Mutating a minibinder against a Daejeonella DUF1349 protein

Target, a DUF1349 domain-containing protein from Daejeonella (possibly just one domain of it): MSRLITLLLLIPTLLKAQNPEVYSGSIKAMPPFIVIDKMKEVKILSDSALIVTAGEKTDLHNPASGTAFFNNAPKLLFTPAKDFDFSAKVKPDFEGRYDGGAVLVYSDKDNWAKILFQYTGDKLILGNSVVKNKITDDSYFNIPQNREIYLRVTKVGRVFTFLTSQDGRQWEVVRNFVYHKTDNMMIGFYSQSPVGQDCAVEYSQIKYMGKE

Starting binder, 65 residues: MKYKLAKVEITRKGNTFTVRGEDVKIRVIADKKHLRIISLDTGERFKIPKSLIDEKQTVYILVEE

In silico complex, binder last:
Amino acid sequence: MSRLITLLLLIPTLLKAQNPEVYSGSIKAMPPFIVIDKMKEVKILSDSALIVTAGEKTDLHNPASGTAFFNNAPKLLFTPAKDFDFSAKVKPDFEGRYDGGAVLVYSDKDNWAKILFQYTGDKLILGNSVVKNKITDDSYFNIPQNREIYLRVTKVGRVFTFLTSQDGRQWEVVRNFVYHKTDNMMIGFYSQSPVGQDCAVEYSQIKYMGKE
Amino acid sequence: MKYKLAKVEITRKGNTFTVRGEDVKIRVIADKKHLRIISLDTGERFKIPKSLIDEKQTVYILVEE
């Protein structure tokens, strides 16, 4: 019969305040996270590195035409502070077309933004999207053809910025944007393998600084 | 080796949430916009927006063995 671990709603939990110095949890570089949707594996490598492996037919994509919605890709997410700076080195094990890994801003299925390091079938690019009430604003950004890249998202007041770097020191702005669904927003990573067998994505040198 | 993902099932009916941990002991506290899941084994606290949950949502949390 069913395993029973009973719901207990007893005491208001002290929400752990985010600050730029220290986070406690199973991986110290970021706040405690959840994983949702169709993951194949999550593997902790160190206090600042982990792997999220997506299985086959996994995607997070709303074509701008509005004709389809794909949202089963595994997402590793935490609730950030009011303002933040979040970055990692992203190294997908590219094999199939559209394999990739991303930094993700995620509120719900209809409201999210991503900066995705992906294989197009002939080259590596950054695909970035802002999705507001299912309506998509897509663009892409050309990069040197290295199989790893640093990705970053910052929020200062109302302004979100996606950035990229080849060395983790010299950063380029990919885009600025305003995003409306901040009350219930999470940030983190997602991995995908839309047409391949799987994609293991290493996220390393993870850094998070939050300011309330 | 040191960590595993523990499954938490969340079912939503209107404004009522049922939260069940599979092979993990949890406490849940709700506020206006969030569910707060506390692992009783590790003391770790996870903040999840209620809007994440449509009818059912499986959530995995990392726990230490």
């Amino acid at each position: 019969m069913s395993r029973l671990i009973t719901l207990l709603l007893l005491i208001p939990t002290l929400l752990k305040a985010q600050n730029p110095e220290v986070y406690s949890g199973s991986i110290k570089a970021m706040p405690p996270f959840i994983v949702i949707d169709k993951m194949k594996e999550v593997k902790i490598l160190s206090d600042s590195a982990l792997i999220v492996t997506a299985g086959e037919k996994t995607d997070l994509h709303n074509p701008a035409s509005g004709t389809a919605f794909f949202n089963n890709a595994p997402k590793l997410l935490f609730t950030p502070a009011k303002d933040f700076d979040f970055s990692a080195k992203v190294k997908p094990d590219f094999e199939g077309r559209y394999d990739g890994g991303a930094v993700l801003v995620y509120s719900d299925k209809d409201n999210w933004a991503k900066i995705l390091f992906q294989y197009t079938g002939d080259k590596l690019i950054l695909g970035n999207s802002v999705v507001k009430n299912k309506i998509t604003d897509d663009s892409y950004f050309n990069i040197p053809q290295n199989r790893e890249i640093y990705l970053r998202v910052t929020k200062v007041g109302r302004v979100f910025t996606f950035l990229t770097s080849q060395d983790g020191r010299q950063w380029e702005v990919v885009r600025n944007f305003v995003y409306h669904k901040t009350d219930n927003m999470m940030i983190g990573f997602y991995s995908q393998s839309p047409v391949g067998q799987d994609c293991a994505v290493e996220y390393s040198q993870i850094k998070y600084m939050g300011k309330e | 080796m040191k960590y595993k993902l523990a499954k938490v099932e969340i079912t939503r009916k209107g404004n009522t949430f049922t939260v069940r941990g599979e092979d993990v002991k949890i406490r849940v506290i709700a506020d206006k916009k969030h569910l707060r899941i506390i692992s009783l084994d590790t003391g770790e606290r996870f903040k999840i927006p209620k809007s994440l949950i449509d009818e059912k949502q499986t959530v995995y949390i990392l726990v230490e063995e």

The site centered on the target's stretch from Pro32 to Ile36, where a loop runs into a strand, and included loops around Ser26 and Asn184. The starting binder met it mainly with its fifth and sixth strands. Nothing was tested at the bench, so all structures and effects on binding here are a model's predictions. Each variant was made from, and compared with, the best design so far. All mutations were in the binder.

F46L, in the fifth strand, was predicted to be deleterious. Phe46 had rested against the target's Pro32, Phe33 and Ile34, and with leucine the model could not place the binder reliably. Leucine is also hydrophobic, so this patch probably needed the breadth of a flat ring.

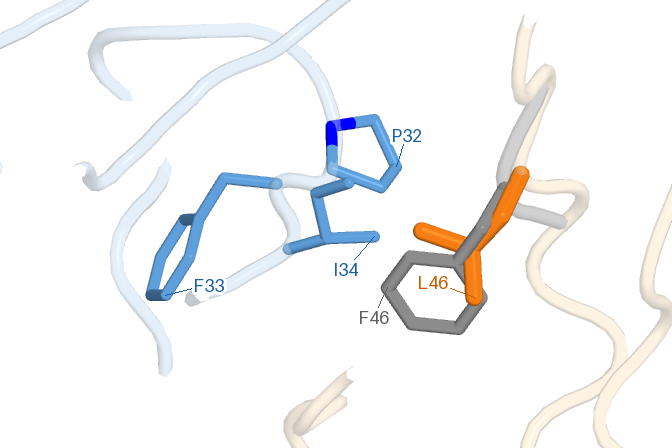
F46L beside the target's Pro32, Phe33 and Ile34, with the old side chain gray, the new one orange and target residues blue. In every panel, a dashed line is a polar contact in that particular model; only those that persist from model to model count as bonds in the text.

E22L with K47S was predicted to be neutral and was not kept. Loop position 22 had no consistent target contact either way. Lys47, in the fifth strand, had leaned on the target's Thr79 and made a backbone hydrogen bond to it, whereas serine only grazed Thr79 and Met186. The binder shifted, and Phe46 left the target's Ile34 while Glu44 reached its Pro32 and Leu52 its Ile36. These gains may have offset the losses.

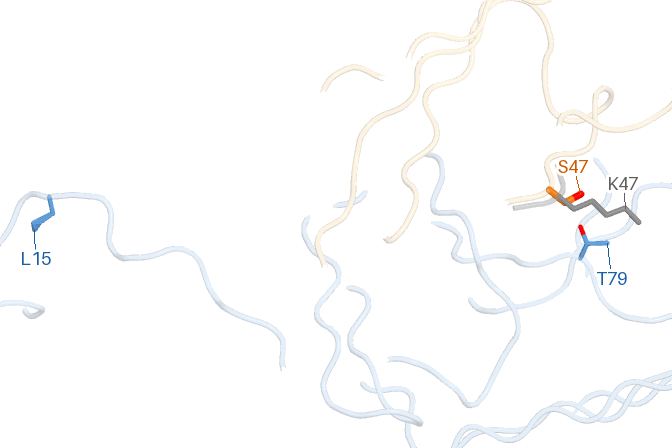
K47S with the target's Leu15 and Thr79.

Combining R20Y, I26Y and Q57L, in the second, third and sixth strands, decreased predicted affinity. Arg20 had only brushed the target's Arg3, Gln57 had brushed its Ile36 and Asp37, and Ile26 had no regular contact. The variant had no dependable binding position, which such faint contacts do not explain, and no one mutation could be blamed.

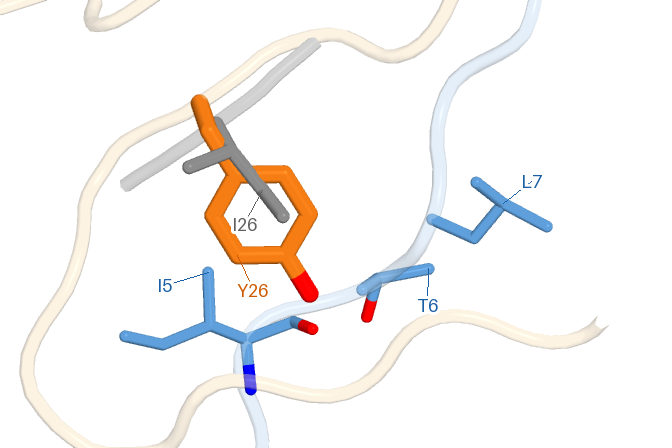
I26Y near the target's Ile5, Thr6 and Leu7, with the variant overlaid on the earlier pose.

Y3R, H34Y and V59I together gave a large predicted gain and became the best design so far. The binder settled a little differently. In the sixth strand, Ile59 kept valine's contact with the target's Ile34 and also reached Ile36, as an extra carbon beside a hydrophobic surface might. In the fourth strand, His34 had hardly met the target's Asp183, but the longer Tyr34 hydrogen-bonded to its backbone. In the first strand, Tyr3 had packed against the target's Ser26 and bonded to its backbone, while arginine only skimmed that loop. Positions 34 and 59 looked the likelier contributors, though neither was tried alone.

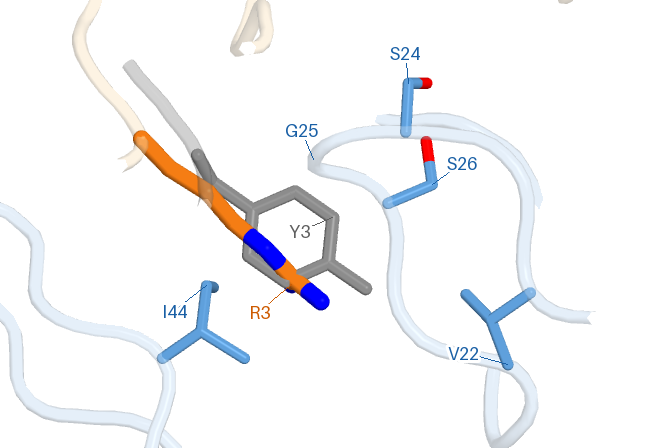
Y3R with the target's Val22, Ser24, Gly25, Ser26 and Ile44.

R20K plus E44T was predicted to strengthen binding, and both were carried forward. Position 20 had no lasting contact before or after. Glu44, in the fifth strand, had by then been hydrogen-bonding to the target's Ser26. Threonine instead bonded to the backbone of Val22 and Gly25 and packed against Gly25 and Pro32. Its hydroxyl and methyl plausibly suited a spot with both exposed backbone and a nonpolar ring, although E44T was not isolated. As the binder moved, Leu5 picked up the target's Val35 and Leu62 let go of its Phe33.

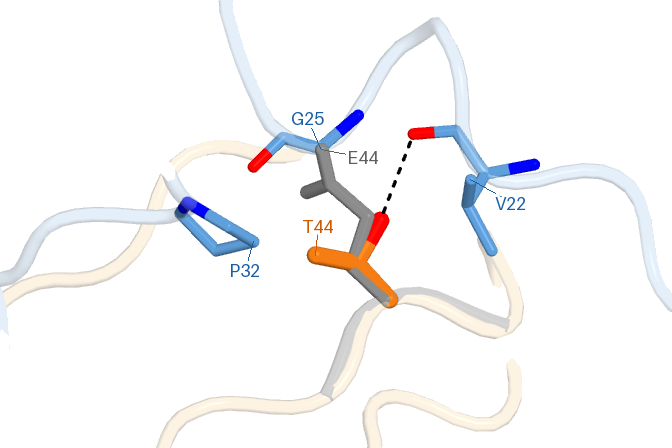
E44T with the target's Val22, Gly25 and Pro32, the old binder overlaid on the new pose.

The variant with F46S, Y60Q and L62F was much less likely to bind, by the model. Phe46 had covered the target's Pro32 to Ile34. In the sixth strand, Tyr60 had paired backbone to backbone with the target's Val35 and lain against Val35 and Met39, while Leu62 had contacted Gly25, Ser26 and Ile44. No reliable complex emerged. Trading two aromatic rings for polar groups probably removed much hydrophobic packing, though the effect of Phe62 could not be separated out.

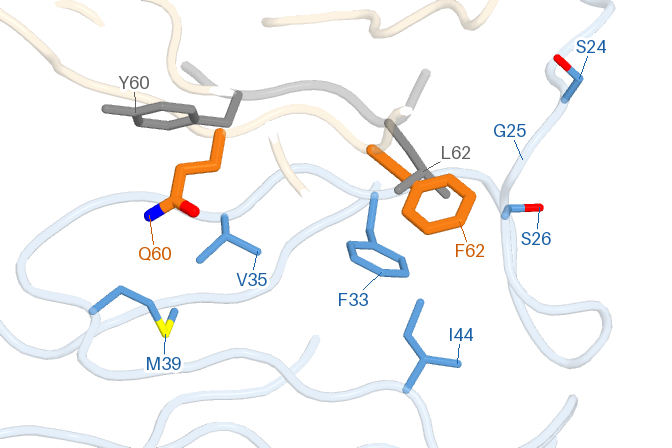
Y60Q and L62F with target residues including Gly25, Ser26, Val35, Met39 and Ile44.

Q57F alone brought a large predicted loss. Gln57 had been only marginally in touch with the target's Ile36 and Asp37, and phenylalanine did pack against Ile36. The binder shifted, with Arg3 gaining the target's Ile44 and a salt bridge to its Asp47, and Leu62 regaining its Phe33. However, the binder's Ser51 lost its hydrogen bond to the target's Asn184. Accommodating the ring may have cost more in overall fit than the new contacts returned.

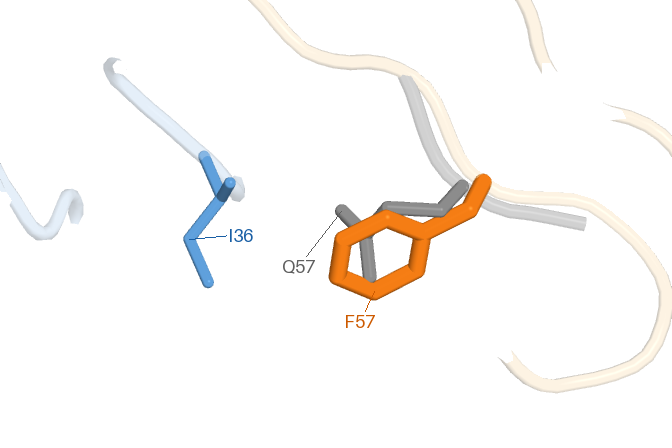
Q57F beside the target's Ile36, with the old binder overlaid on the new pose.

With K20R, K33D and T44Q, predicted affinity decreased sharply. Restoring Arg20 added no contact. Gln44 only grazed the target's Ser24 to Ser26, without threonine's hydrogen bonds or packing. Loop residue Lys33 had lightly touched the target's Asp183, its salt-bridge partner in the starting design, whereas Asp33 brushed Asn184. The binder moved, and Ser51 lost both its bond and its packing with Asn184. A negative charge near Asp183 and a poorer fit at position 44 could each have contributed.

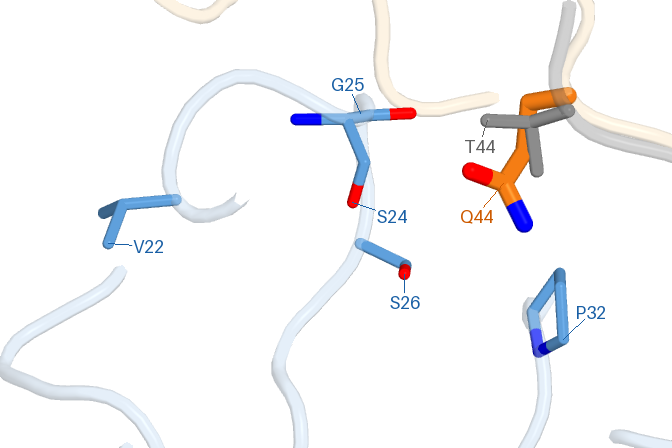
T44Q with the target's Val22, Ser24, Gly25, Ser26 and Pro32.

Y60I was predicted to be strongly deleterious. Tyr60's backbone pairing with the target's Val35 and its packing on Val35 and Met39 gave way to an uncertain placement of the whole binder. Isoleucine favors strands and can make the same backbone bonds, so the missing ring was the likely cause, in keeping with the earlier variant containing Y60Q.

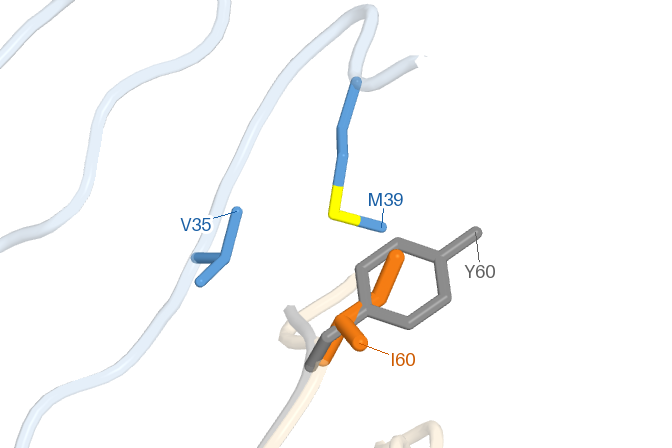
Y60I with the target's Val35 and Met39, the variant overlaid on the earlier pose.

F17W, in the second strand, was predicted to weaken binding. Neither side chain held a target contact, yet the binder shifted, Thr44 stopped packing on the target's Gly25 and Glu64 on its Ser24. The larger ring may have acted indirectly, by disturbing the binder's own fold.

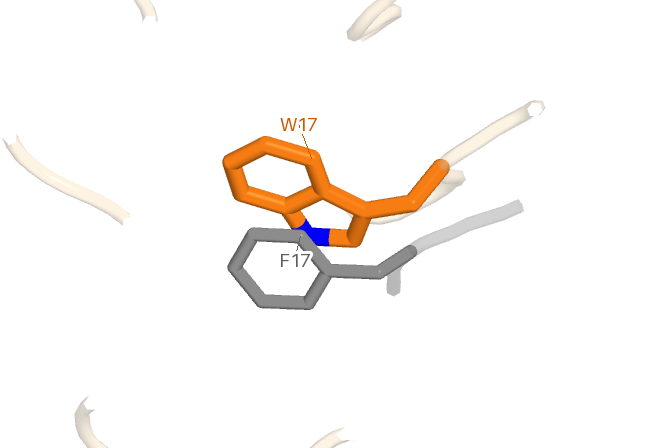
F17W, with no target residue close enough to be drawn.

Pairing R3F with R27L produced a large predicted loss. In the best design so far, Arg3 had been hydrogen-bonding to the backbone of the target's Tyr23 and Ser26 and packing on Ser24. Phenylalanine kept only the packing, in a shifted complex. Position 27, in the third strand, went from no regular contact to a faint one with the target's Leu8. Unlike arginine or the original tyrosine, phenylalanine has no side-chain hydrogen-bond donor, which may have mattered, though R27L could share the blame.

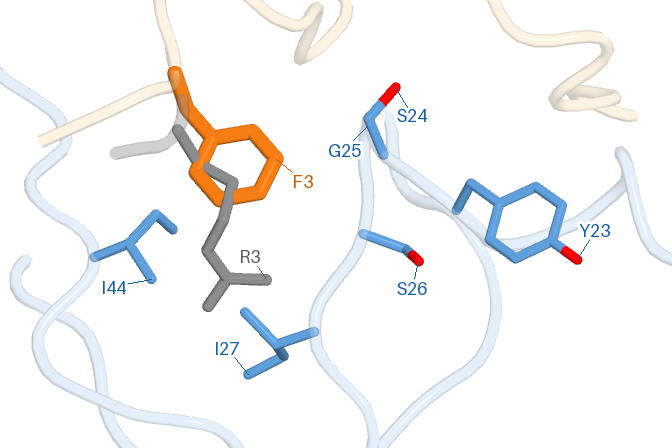
R3F with the target's Tyr23 to Ile27 and Ile44.

K47S, this time alone, was predicted to weaken binding greatly. Lys47 had still been packed and backbone-bonded to the target's Thr79, and with serine the model found no convincing arrangement. Lysine's long chain may have steadied that backbone bond. Since K47S had been predicted to be neutral alongside E22L in the starting design, its cost apparently depended on the surrounding sequence.

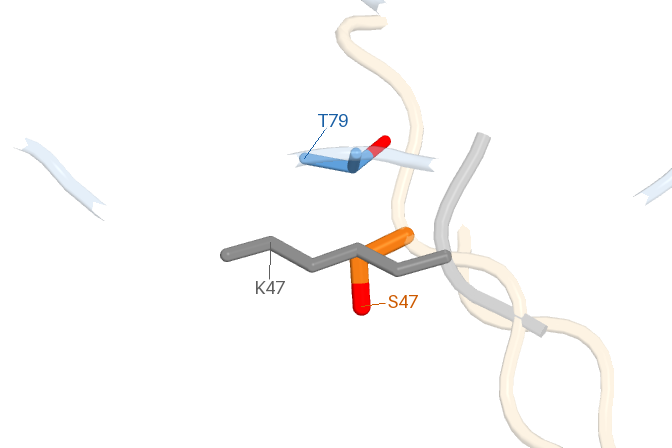
K47S beside the target's Thr79, with the variant overlaid on the earlier pose.

K33D with G43A was much less likely to bind, according to the model. Position 33 again swapped a light touch on the target's Asp183 for one on Asn184, the binder moved, and Ser51 again came off Asn184 entirely. Seeing this in both Asp33 variants suggested charge repulsion near Asp183. Still, position 43, in the fifth strand, might have contributed despite having no steady contact as glycine or alanine.

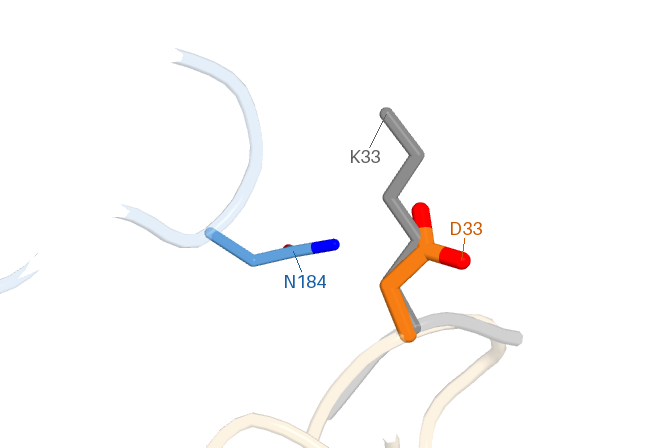
K33D beside the target's Asn184, with the old binder overlaid on the new pose.

G43S on its own caused a steep decrease in predicted affinity. Neither residue engaged the target, but the binder shifted, Leu62 gained the target's Phe33 and Ser51 lost its packing on Asn184. Glycine can adopt backbone angles that strain other residues, and the strand carrying Thr44 and Phe46 may have needed that. If so, G43A could also have hurt the previous variant.

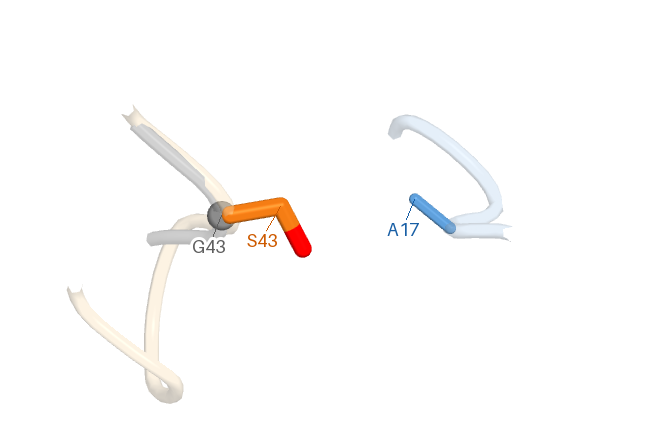
G43S near the target's Ala17, with the old binder overlaid on the new pose.

V19M, in the second strand, was a predicted loss. The binder moved, but neither valine nor methionine kept a target contact, so the contacts did not explain the result.

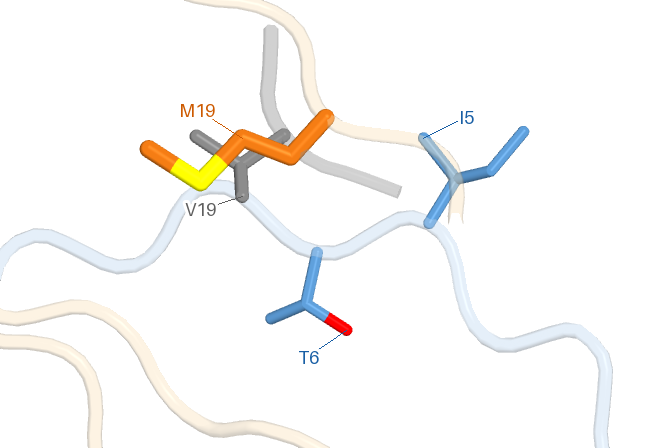
V19M near the target's Ile5 and Thr6, with the old binder overlaid on the new pose.

E64P, in the sixth strand near the C-terminus, was predicted to be beneficial and was kept. Glu64 had hydrogen-bonded to and packed against the target's Ser24, while proline made no lasting contact and the binder shifted. Losing contacts does not explain a gain, though proline may have stiffened the end of the chain.

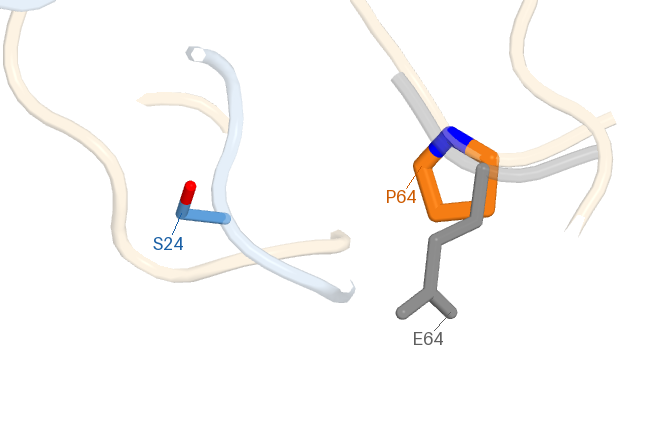
E64P beside the target's Ser24.

That made the E64P variant the best overall. It carried Y3R, R20K, H34Y, E44T, V59I and E64P, had a confidently modelled interface, and was predicted to bind far more strongly than the starting design.

Final binder: MKRKLAKVEITRKGNTFTVKGEDVKIRVIADKKYLRIISLDTGTRFKIPKSLIDEKQTIYILVPE

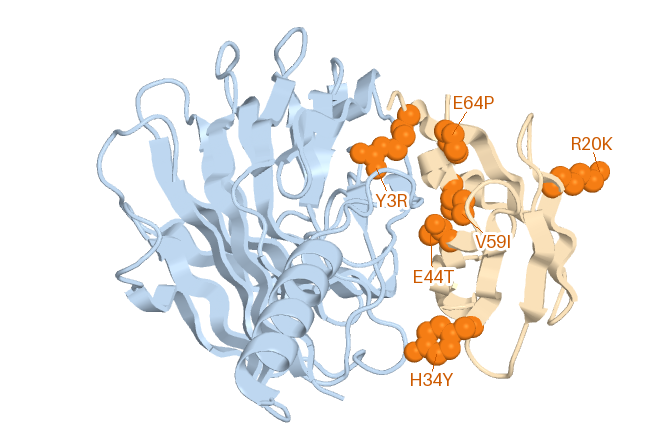
The whole final complex, with the target pale blue, the binder pale orange and side chains that differ from the start as orange spheres.

For this target, the predictions favored a hydrophobic center with aromatic rings at binder positions 46 and 60. Phe46 covered the target's Pro32 to Ile34, and Tyr60 lay on its Val35 and Met39 while pairing with the Val35 backbone. Aliphatic side chains surrounded them, with Ile48 and Ile59 on the target's Ile34, Ile59 also on Ile36, Leu5 on Val35, Met39 and Val42, and Leu62 on Ile44.

At the edges they favored hydrogen bonds and complementary charge. The binder's Arg3 and Thr44 bonded to the target's backbone at Ser26 and Gly25, and Lys47 held its Thr79. On the target's other loop, Asp183 took a salt bridge from Lys33 and a backbone bond from Tyr34, and Asn184 bonded to Ser51. Support for positions 3, 33, 34, 44 and 59 came only from combined mutations.

The predictions argued against removing either central ring, shortening Lys47 in the improved design, placing a ring at position 57 and, less certainly, making position 33 acidic. They also favored leaving the binder's Phe17, Val19 and Gly43 alone, since larger residues there lowered predicted affinity without any steady contact with the target.